The target is the biotin carboxyl carrier protein subunit of acetyl-CoA carboxylase from Peptoniphilaceae, or possibly one domain of it. The site spans its N-terminal strand, a second strand midway along the chain, and neighbouring loops.

Target sequence: MILRAPLPGKILRLCFKSGEEVKKGDVLCILESMKMEISISAPIGGVLQWKVDEGAVVMRGEIITAVNPR

Starting binder, a 118-residue nanobody: EVQLVESGGGLVQPGRSLTLSCAASGFTVSDYIMGWYRQAPGKQRELVAAILQSSTNYADSVKGRFTISRDNAKNSIYLQMNSLRPEDTALYYCARIGSVYDQDDEVWGQGTQVTVSS

A model of the two together, with the target as the first chain:
């Protein structure tokens, strides 16, 4: 399952490493947009794979991660 | 067919409260990041509050005074505004801001005026 940046901004923190298993509801990263910190949570459990690095400037709709159920 | 309809704006005295409502049609609000923006005369539009999944976020200027909420059964979002100040005077917009799942366009309401004056 592909997750995208819901707003343009900067990735402040990645809370997991690629290859780690996450659960539904885990906060995956913090996106700073317009002076707000937006938590992006896992919609399903699975293995996380990042497509961006910490500190990346992202556009609205840019792919940031995939969560692949096992 | 996608629409956002705001209501609840008005003229109030400082220190009073208002609740803004936003009814959505043509999409499910819980699938999106939804928010309230405001624009005062001569200023840039600013994001005031946003709701995504179970997370809420606020501009520093309204923290502790404003609360965004979502009612999935009514496909609506709300902005409870307490302890209103003259500086909160603005045209308030409901917006479908984005999604973590797809690249659907932003959607904006027509805006509802909030005026805080003695």

Numbering is sequential along each chain and follows no antibody scheme. Initially, the binder's CDR3 loop lay against target L3, R4, P6, L7, P43 and R60, while CDR2 met target I38 and S41. Binder I33 in CDR1 touched target P6 and L7, and framework residues Y37 and L47 covered target M34. All structures and binding effects here were computed rather than measured, and may be mistaken.

## Candidate 1: Y101->F

Binder Y101 in CDR3 rested against target L3 and P43. In the presence of Y101->F, predicted binding appeared essentially unaffected, and tyrosine was retained. Phenylalanine kept both contacts and added target M1, suggesting that the hydroxyl contributed little.

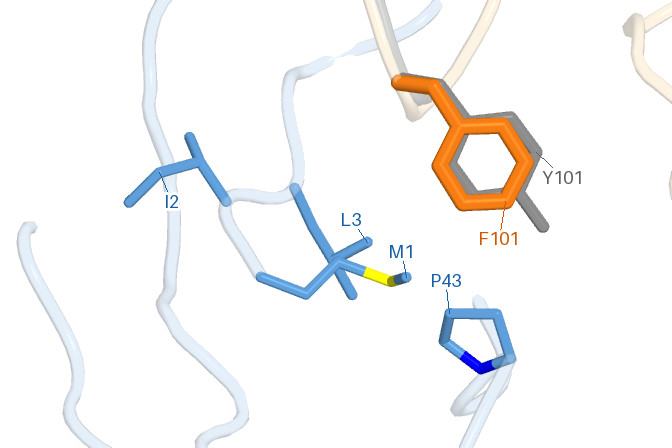
Y101->F, with the old side chain gray, the new one orange, and target M1, I2, L3 and P43 blue. Here and below, any dashes link polar atoms that lie close in one sampled model; some don't hold up in repeat predictions, and the text doesn't count them.

## Candidate 2: Q103->L

Binder Q103 in CDR3 lay against target R4. The Q103->L variant was predicted to bind more weakly than the start and was set aside. It could not be placed reliably; a purely aliphatic side chain may be a poor partner for this charged patch.

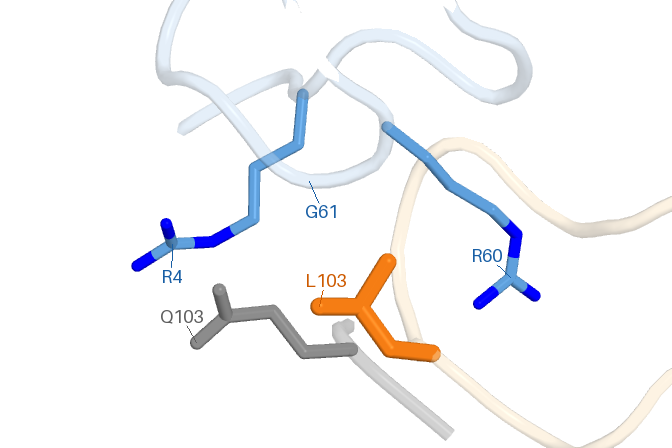
Q103->L beside target R4, R60 and G61.

## Candidate 3: V100->L

Binder V100 in CDR3 touched target L3 and P6 and shared a backbone-to-backbone hydrogen bond with target R4. Under V100->L, computed affinity moved upward, making this the best design so far. Leucine kept the hydrogen bond and the P6 contact while exchanging target L3 for I40. Its extra reach probably filled the hydrophobic surface between the strands better.

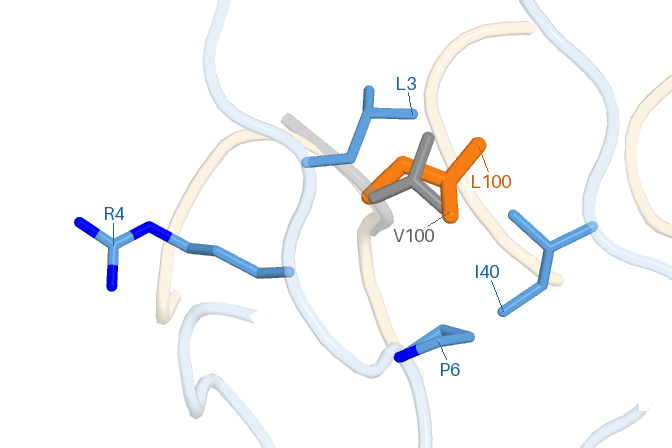
V100->L among target L3, R4, P6 and I40.

## Candidate 4: S55->N, Q103->Y, D104->E

Binder S55 in CDR2 only grazed target S39. In CDR3, Q103 touched target R4 and G61, and the backbone of D104 hydrogen-bonded to target R60. With all three substitutions, predicted binding appeared greatly enhanced, and all were carried forward.

N55 settled against target S39, hydrogen-bonding to its backbone and to target S41. Y103 lay on target R60 and G61, while E104 preserved the backbone bond. Both the added polar bonds and an aromatic ring against arginine plausibly helped, but this candidate could not apportion the credit.

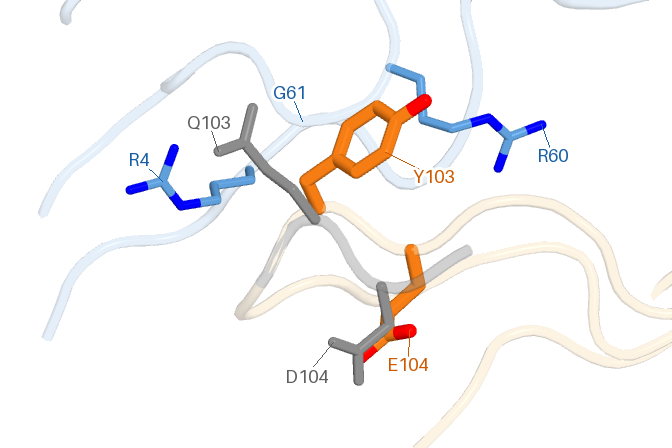
Q103->Y and D104->E beside target R4, R60 and G61.

## Candidate 5: Q53->H, G98->F, S99->Y

Binder Q53 in CDR2 hydrogen-bonded to the backbone of target S41. In CDR3, G98 skimmed target P6 and R60, and S99 skimmed target R4 through P6. The triple variant was modelled as a far weaker binder than the best design so far, with no dependable pose. Two new rings may have crowded CDR3, or histidine may have broken the S41 bond.

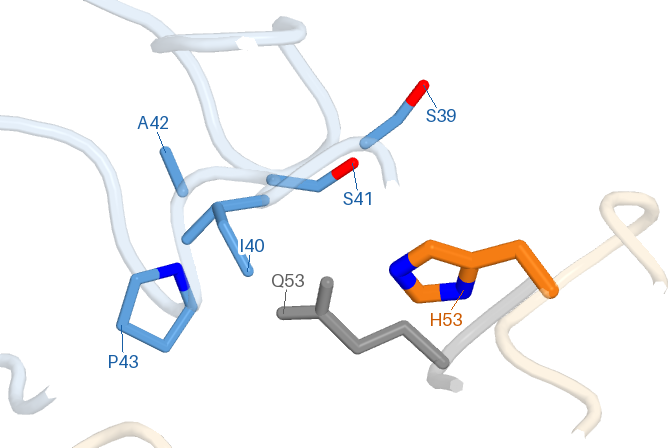
Q53->H near target S39 through P43.

## Candidate 6: N57->T, I97->R, Y101->T

Binder N57 in CDR2 touched target I38. In CDR3, I97 touched target L7 and Y101 covered target L3 and P43, their backbones bonding to target R60 and R4 respectively. Under these substitutions, computed affinity fell sharply, and the binding geometry became uncertain. Placing a charge against leucine or removing an aromatic ring could each be costly, but neither was tested alone.

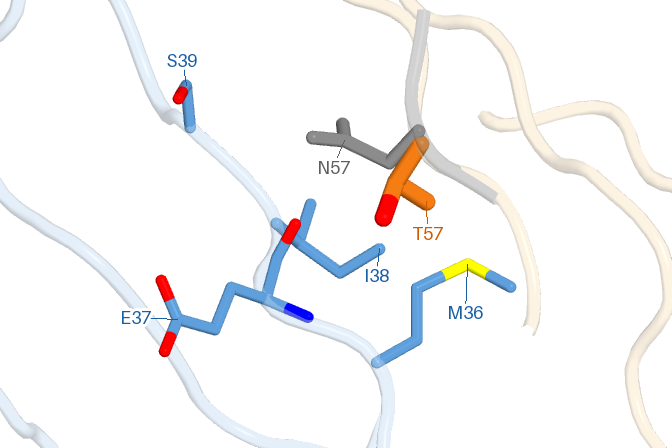
N57->T, laid onto the earlier design's pose, near target M36 through S39.

## Candidate 7: N55->Y

Binder N55 hydrogen-bonded to target S41 and the backbone of target S39. In the presence of N55->Y, predicted binding appeared greatly diminished. No reliable complex emerged, but tyrosine was probably too bulky to reproduce the short amide's bonds.

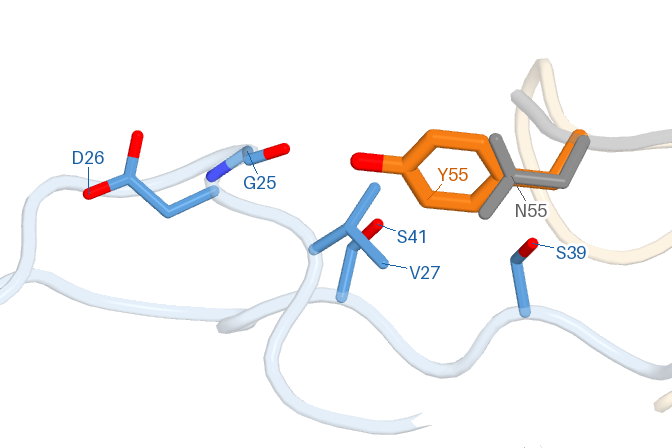
N55->Y, laid onto the earlier design's pose, near target G25, D26, V27, S39 and S41.

## Candidate 8: N55->D

The same binder amide, bridging target S39 and S41, was next exchanged for a carboxylate of similar shape. The N55->D variant was predicted to be weaker than the best design so far. Aspartate still touched target S39 but made neither hydrogen bond. Its side chain can accept such bonds but cannot donate them, so the site probably favors a donor.

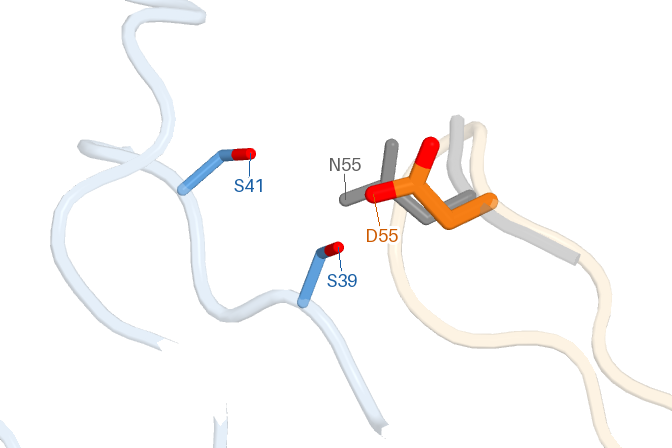
N55->D beside target S39 and S41.

## Candidate 9: Y103->Q

Binder Y103 rested on target R60 and G61. Under Y103->Q, which restored the starting residue, computed affinity moved far downward. Glutamine touched target R4 and G61 but missed R60. Elsewhere, binder I33 lost target I38, and binder N55 lost its bond to target S39. This reversal isolated tyrosine as an important part of candidate 4, perhaps because its broad ring against arginine steadied the wider interface.

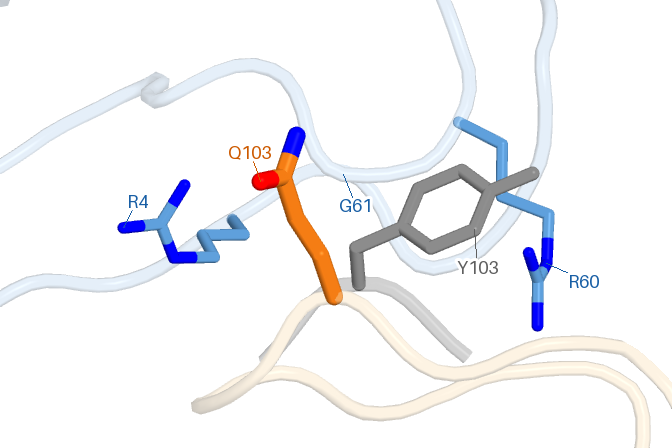
Y103->Q beside target R4, R60 and G61.

## Candidate 10: L52->I, L100->V, Y103->D

Binder L52 in CDR2 brushed target I38 through I40, while L100 contacted target P6 and I40, and Y103 covered target R60 and G61. With these substitutions, predicted binding appeared much diminished, and the pose was unresolved. Shortening residue 100 and removing the ring at 103 were likely costs, given the earlier single substitutions.

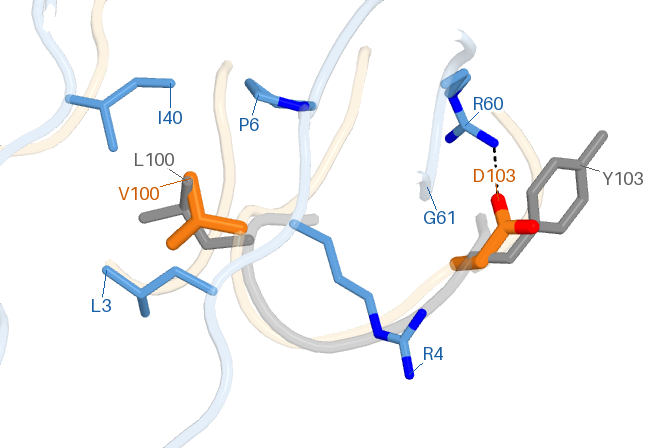
L100->V and Y103->D with target L3, R4, P6, I40, R60 and G61.

## Candidate 11: N57->S

Binder N57 leaned on target I38. The N57->S variant was predicted to be a stronger binder and became the best design so far. Serine traded that contact for a hydrogen bond to the backbone of target E37. Exposed strand edges offer unpaired backbone groups, and the hydroxyl was apparently well placed to satisfy one.

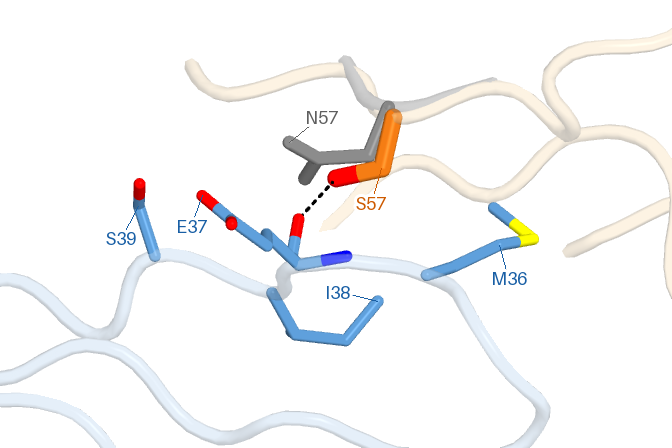
N57->S along target M36, E37, I38 and S39.

## Candidate 12: E104->W

Binder E104 hydrogen-bonded through its backbone to target R60. Under E104->W, computed affinity dropped steeply. Tryptophan found no lasting target contact, and binder I33 lost target I38. Side chains can influence backbone bonds: the large indole may have shifted the loop, and removing a negative charge near arginine may have added to the cost.

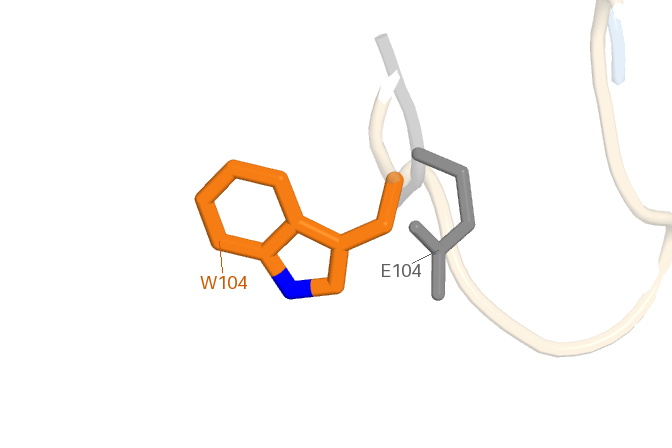
E104->W, with no target residue close enough to be drawn.

## Candidate 13: L52->I, S57->N, D105->E

Binder S57 bonded to the backbone of target E37, while L52 lightly touched target P6 and I38 through I40, and D105 in CDR3 grazed target R60. In the presence of these substitutions, predicted binding appeared diminished. N57 lay against target M36 and I38 without the hydrogen bond, I52 remained marginal, and E105 made no persistent contact. Undoing candidate 11 could by itself explain the decline.

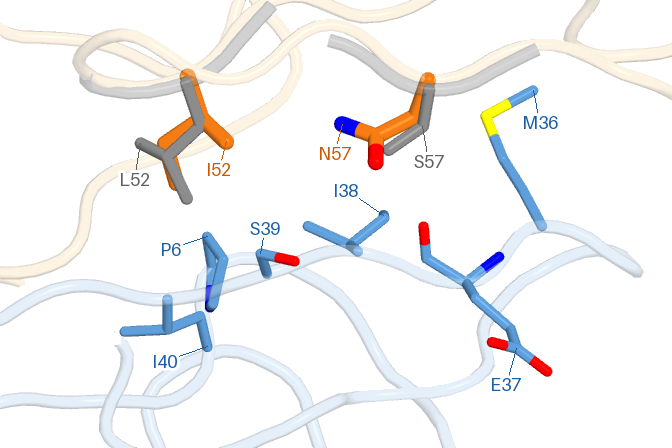
S57->N and L52->I near target P6 and M36 through I40.

## Candidate 14: S57->L

Binder S57, the partner of the target E37 backbone, was next replaced alone. The S57->L variant was modelled as far weaker than the best design so far and had no trustworthy placement. Leucine's side chain cannot hydrogen-bond, so it probably left that backbone group unsatisfied.

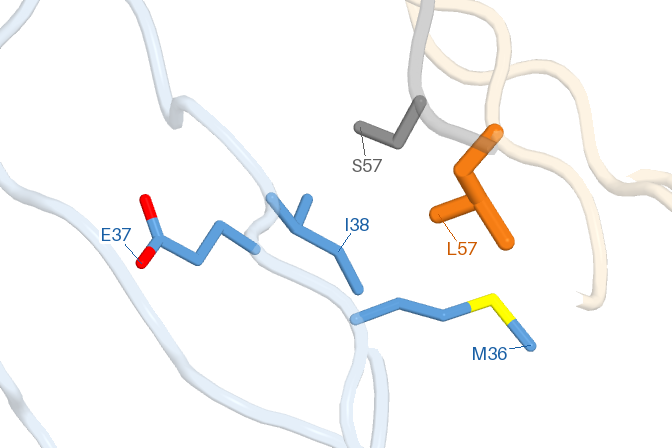
S57->L beside target M36, E37 and I38.

## Candidate 15: S99->L

Binder S99 made only glancing contact with target R4, A5 and P6. Under S99->L, computed affinity moved far downward. Leucine gained no stable contact, binder Y101 lost both target L3 and its backbone bond to target R4, and binder I33 lost target I38. Serine probably served by permitting the loop shape that its neighbours needed.

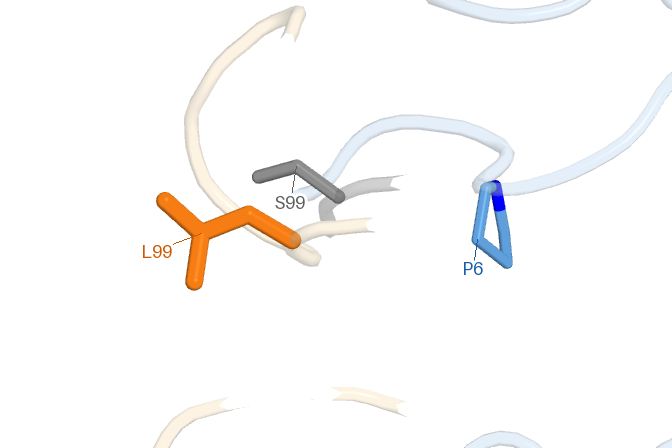
S99->L near target P6.

## Candidate 16: S57->H

Binder S57 offered a small hydroxyl to the backbone of target E37. In the presence of S57->H, predicted binding appeared about the same, so serine stayed. Histidine kept the bond and also touched target M36, I38 and S39. The hydrogen bond therefore seemed to matter more here than size or added packing.

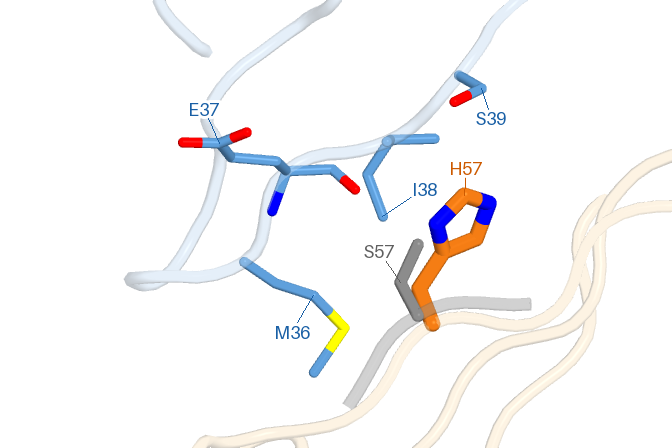
S57->H along target M36 through S39.

## Candidate 17: L100->Y

Binder L100 sat against target P6 and I40, its backbone paired with that of target R4. The L100->Y variant was predicted to bind far more weakly than the best design so far. Its orientation was uncertain, but a rigid, polar-tipped ring probably did not fit the space that leucine filled.

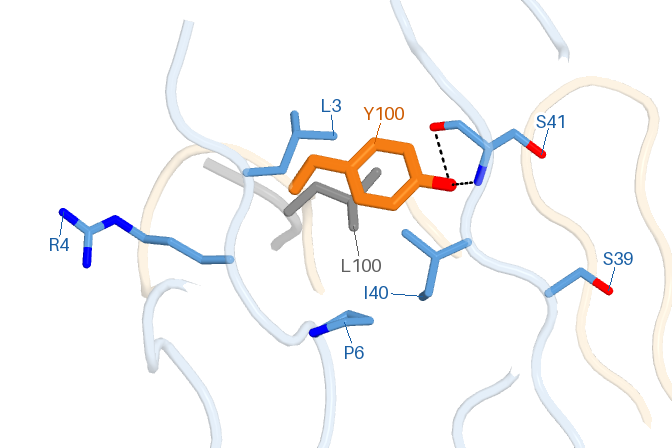
L100->Y among target L3, R4, P6 and S39 through S41.

## Candidate 18: N55->L, L100->M, E104->W

Binder N55 engaged target S39 and S41, L100 engaged target R4, P6 and I40, and E104 bonded to target R60. Under these substitutions, computed affinity fell sharply, leaving no interpretable pose. E104->W had been very costly alone, and leucine at 55 removed a polar group, so little could be inferred about methionine at 100.

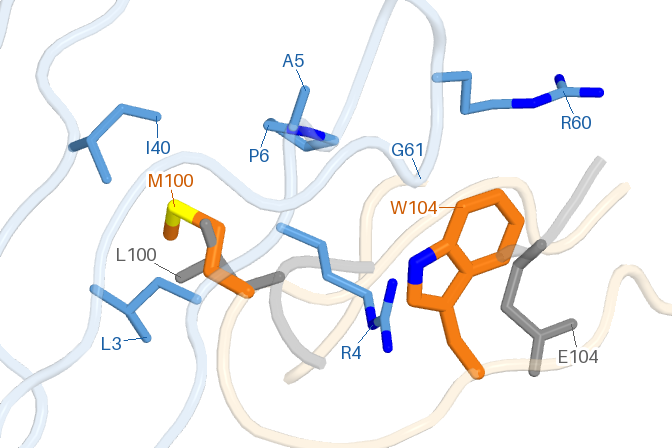
L100->M and E104->W with target L3 through P6, I40, R60 and G61.

## Candidate 19: G98->S, L100->V, E106->D

In the binder's CDR3, G98 brushed target P6 and R60, L100 contacted target P6 and I40, and E106 just reached target R60. With these substitutions, predicted binding appeared greatly diminished, and no clear arrangement emerged. Valine presumably gave up leucine's reach, and replacing glycine may have strained the loop, but the effects could not be separated.

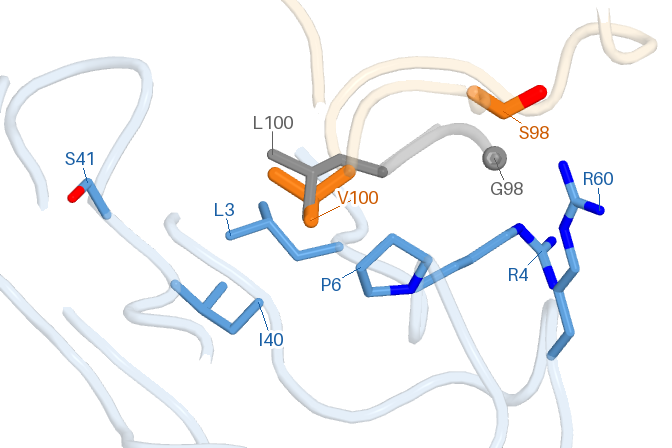
L100->V and G98->S near target L3, R4, P6, I40, S41 and R60.

## The resulting design

Candidate 11 was the best overall, with predicted binding far stronger than that of the start. It carried S55->N, N57->S, V100->L, Q103->Y and D104->E.

Final sequence: EVQLVESGGGLVQPGRSLTLSCAASGFTVSDYIMGWYRQAPGKQRELVAAILQSNTSYADSVKGRFTISRDNAKNSIYLQMNSLRPEDTALYYCARIGSLYDYEDEVWGQGTQVTVSS

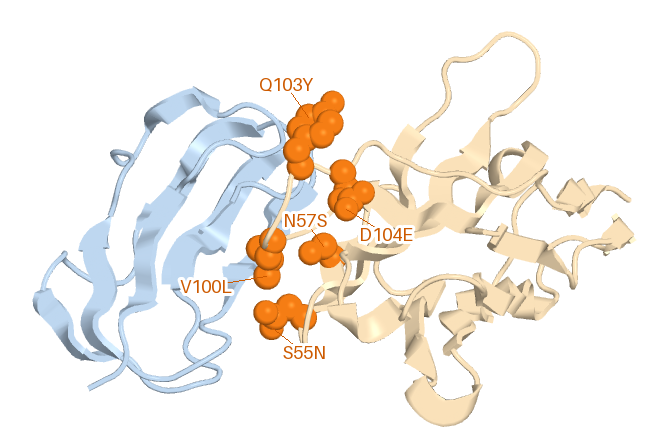
The final complex, with the target pale blue, the binder pale orange, and side chains that differ from the start as orange spheres.

The predictions favor a binder that pairs close packing from CDR3 with hydrogen bonding from CDR2. In CDR3, they favor leucine at 100 against target P6 and I40, tyrosine or phenylalanine at 101 against target L3 and P43, and tyrosine at 103 against target R60 and G61. The backbones of binder residues 100 and 101 hold target R4, and those of I97 and E104 hold target R60.

In CDR2, they favor serine or histidine at 57 for the backbone of target E37, and asparagine over aspartate or tyrosine at 55 for target S39 and S41. Binder Q53 also bonds to target S41, while binder I33, Y37, L47 and I97 cover hydrophobic surface, although none of these was varied alone.

The predictions argue against leucine at 57, tyrosine at 100, tryptophan at 104 and loss of the ring at 103. They also favor keeping residue 99 small, and possibly 98, because a residue that scarcely meets the target may still position those that do.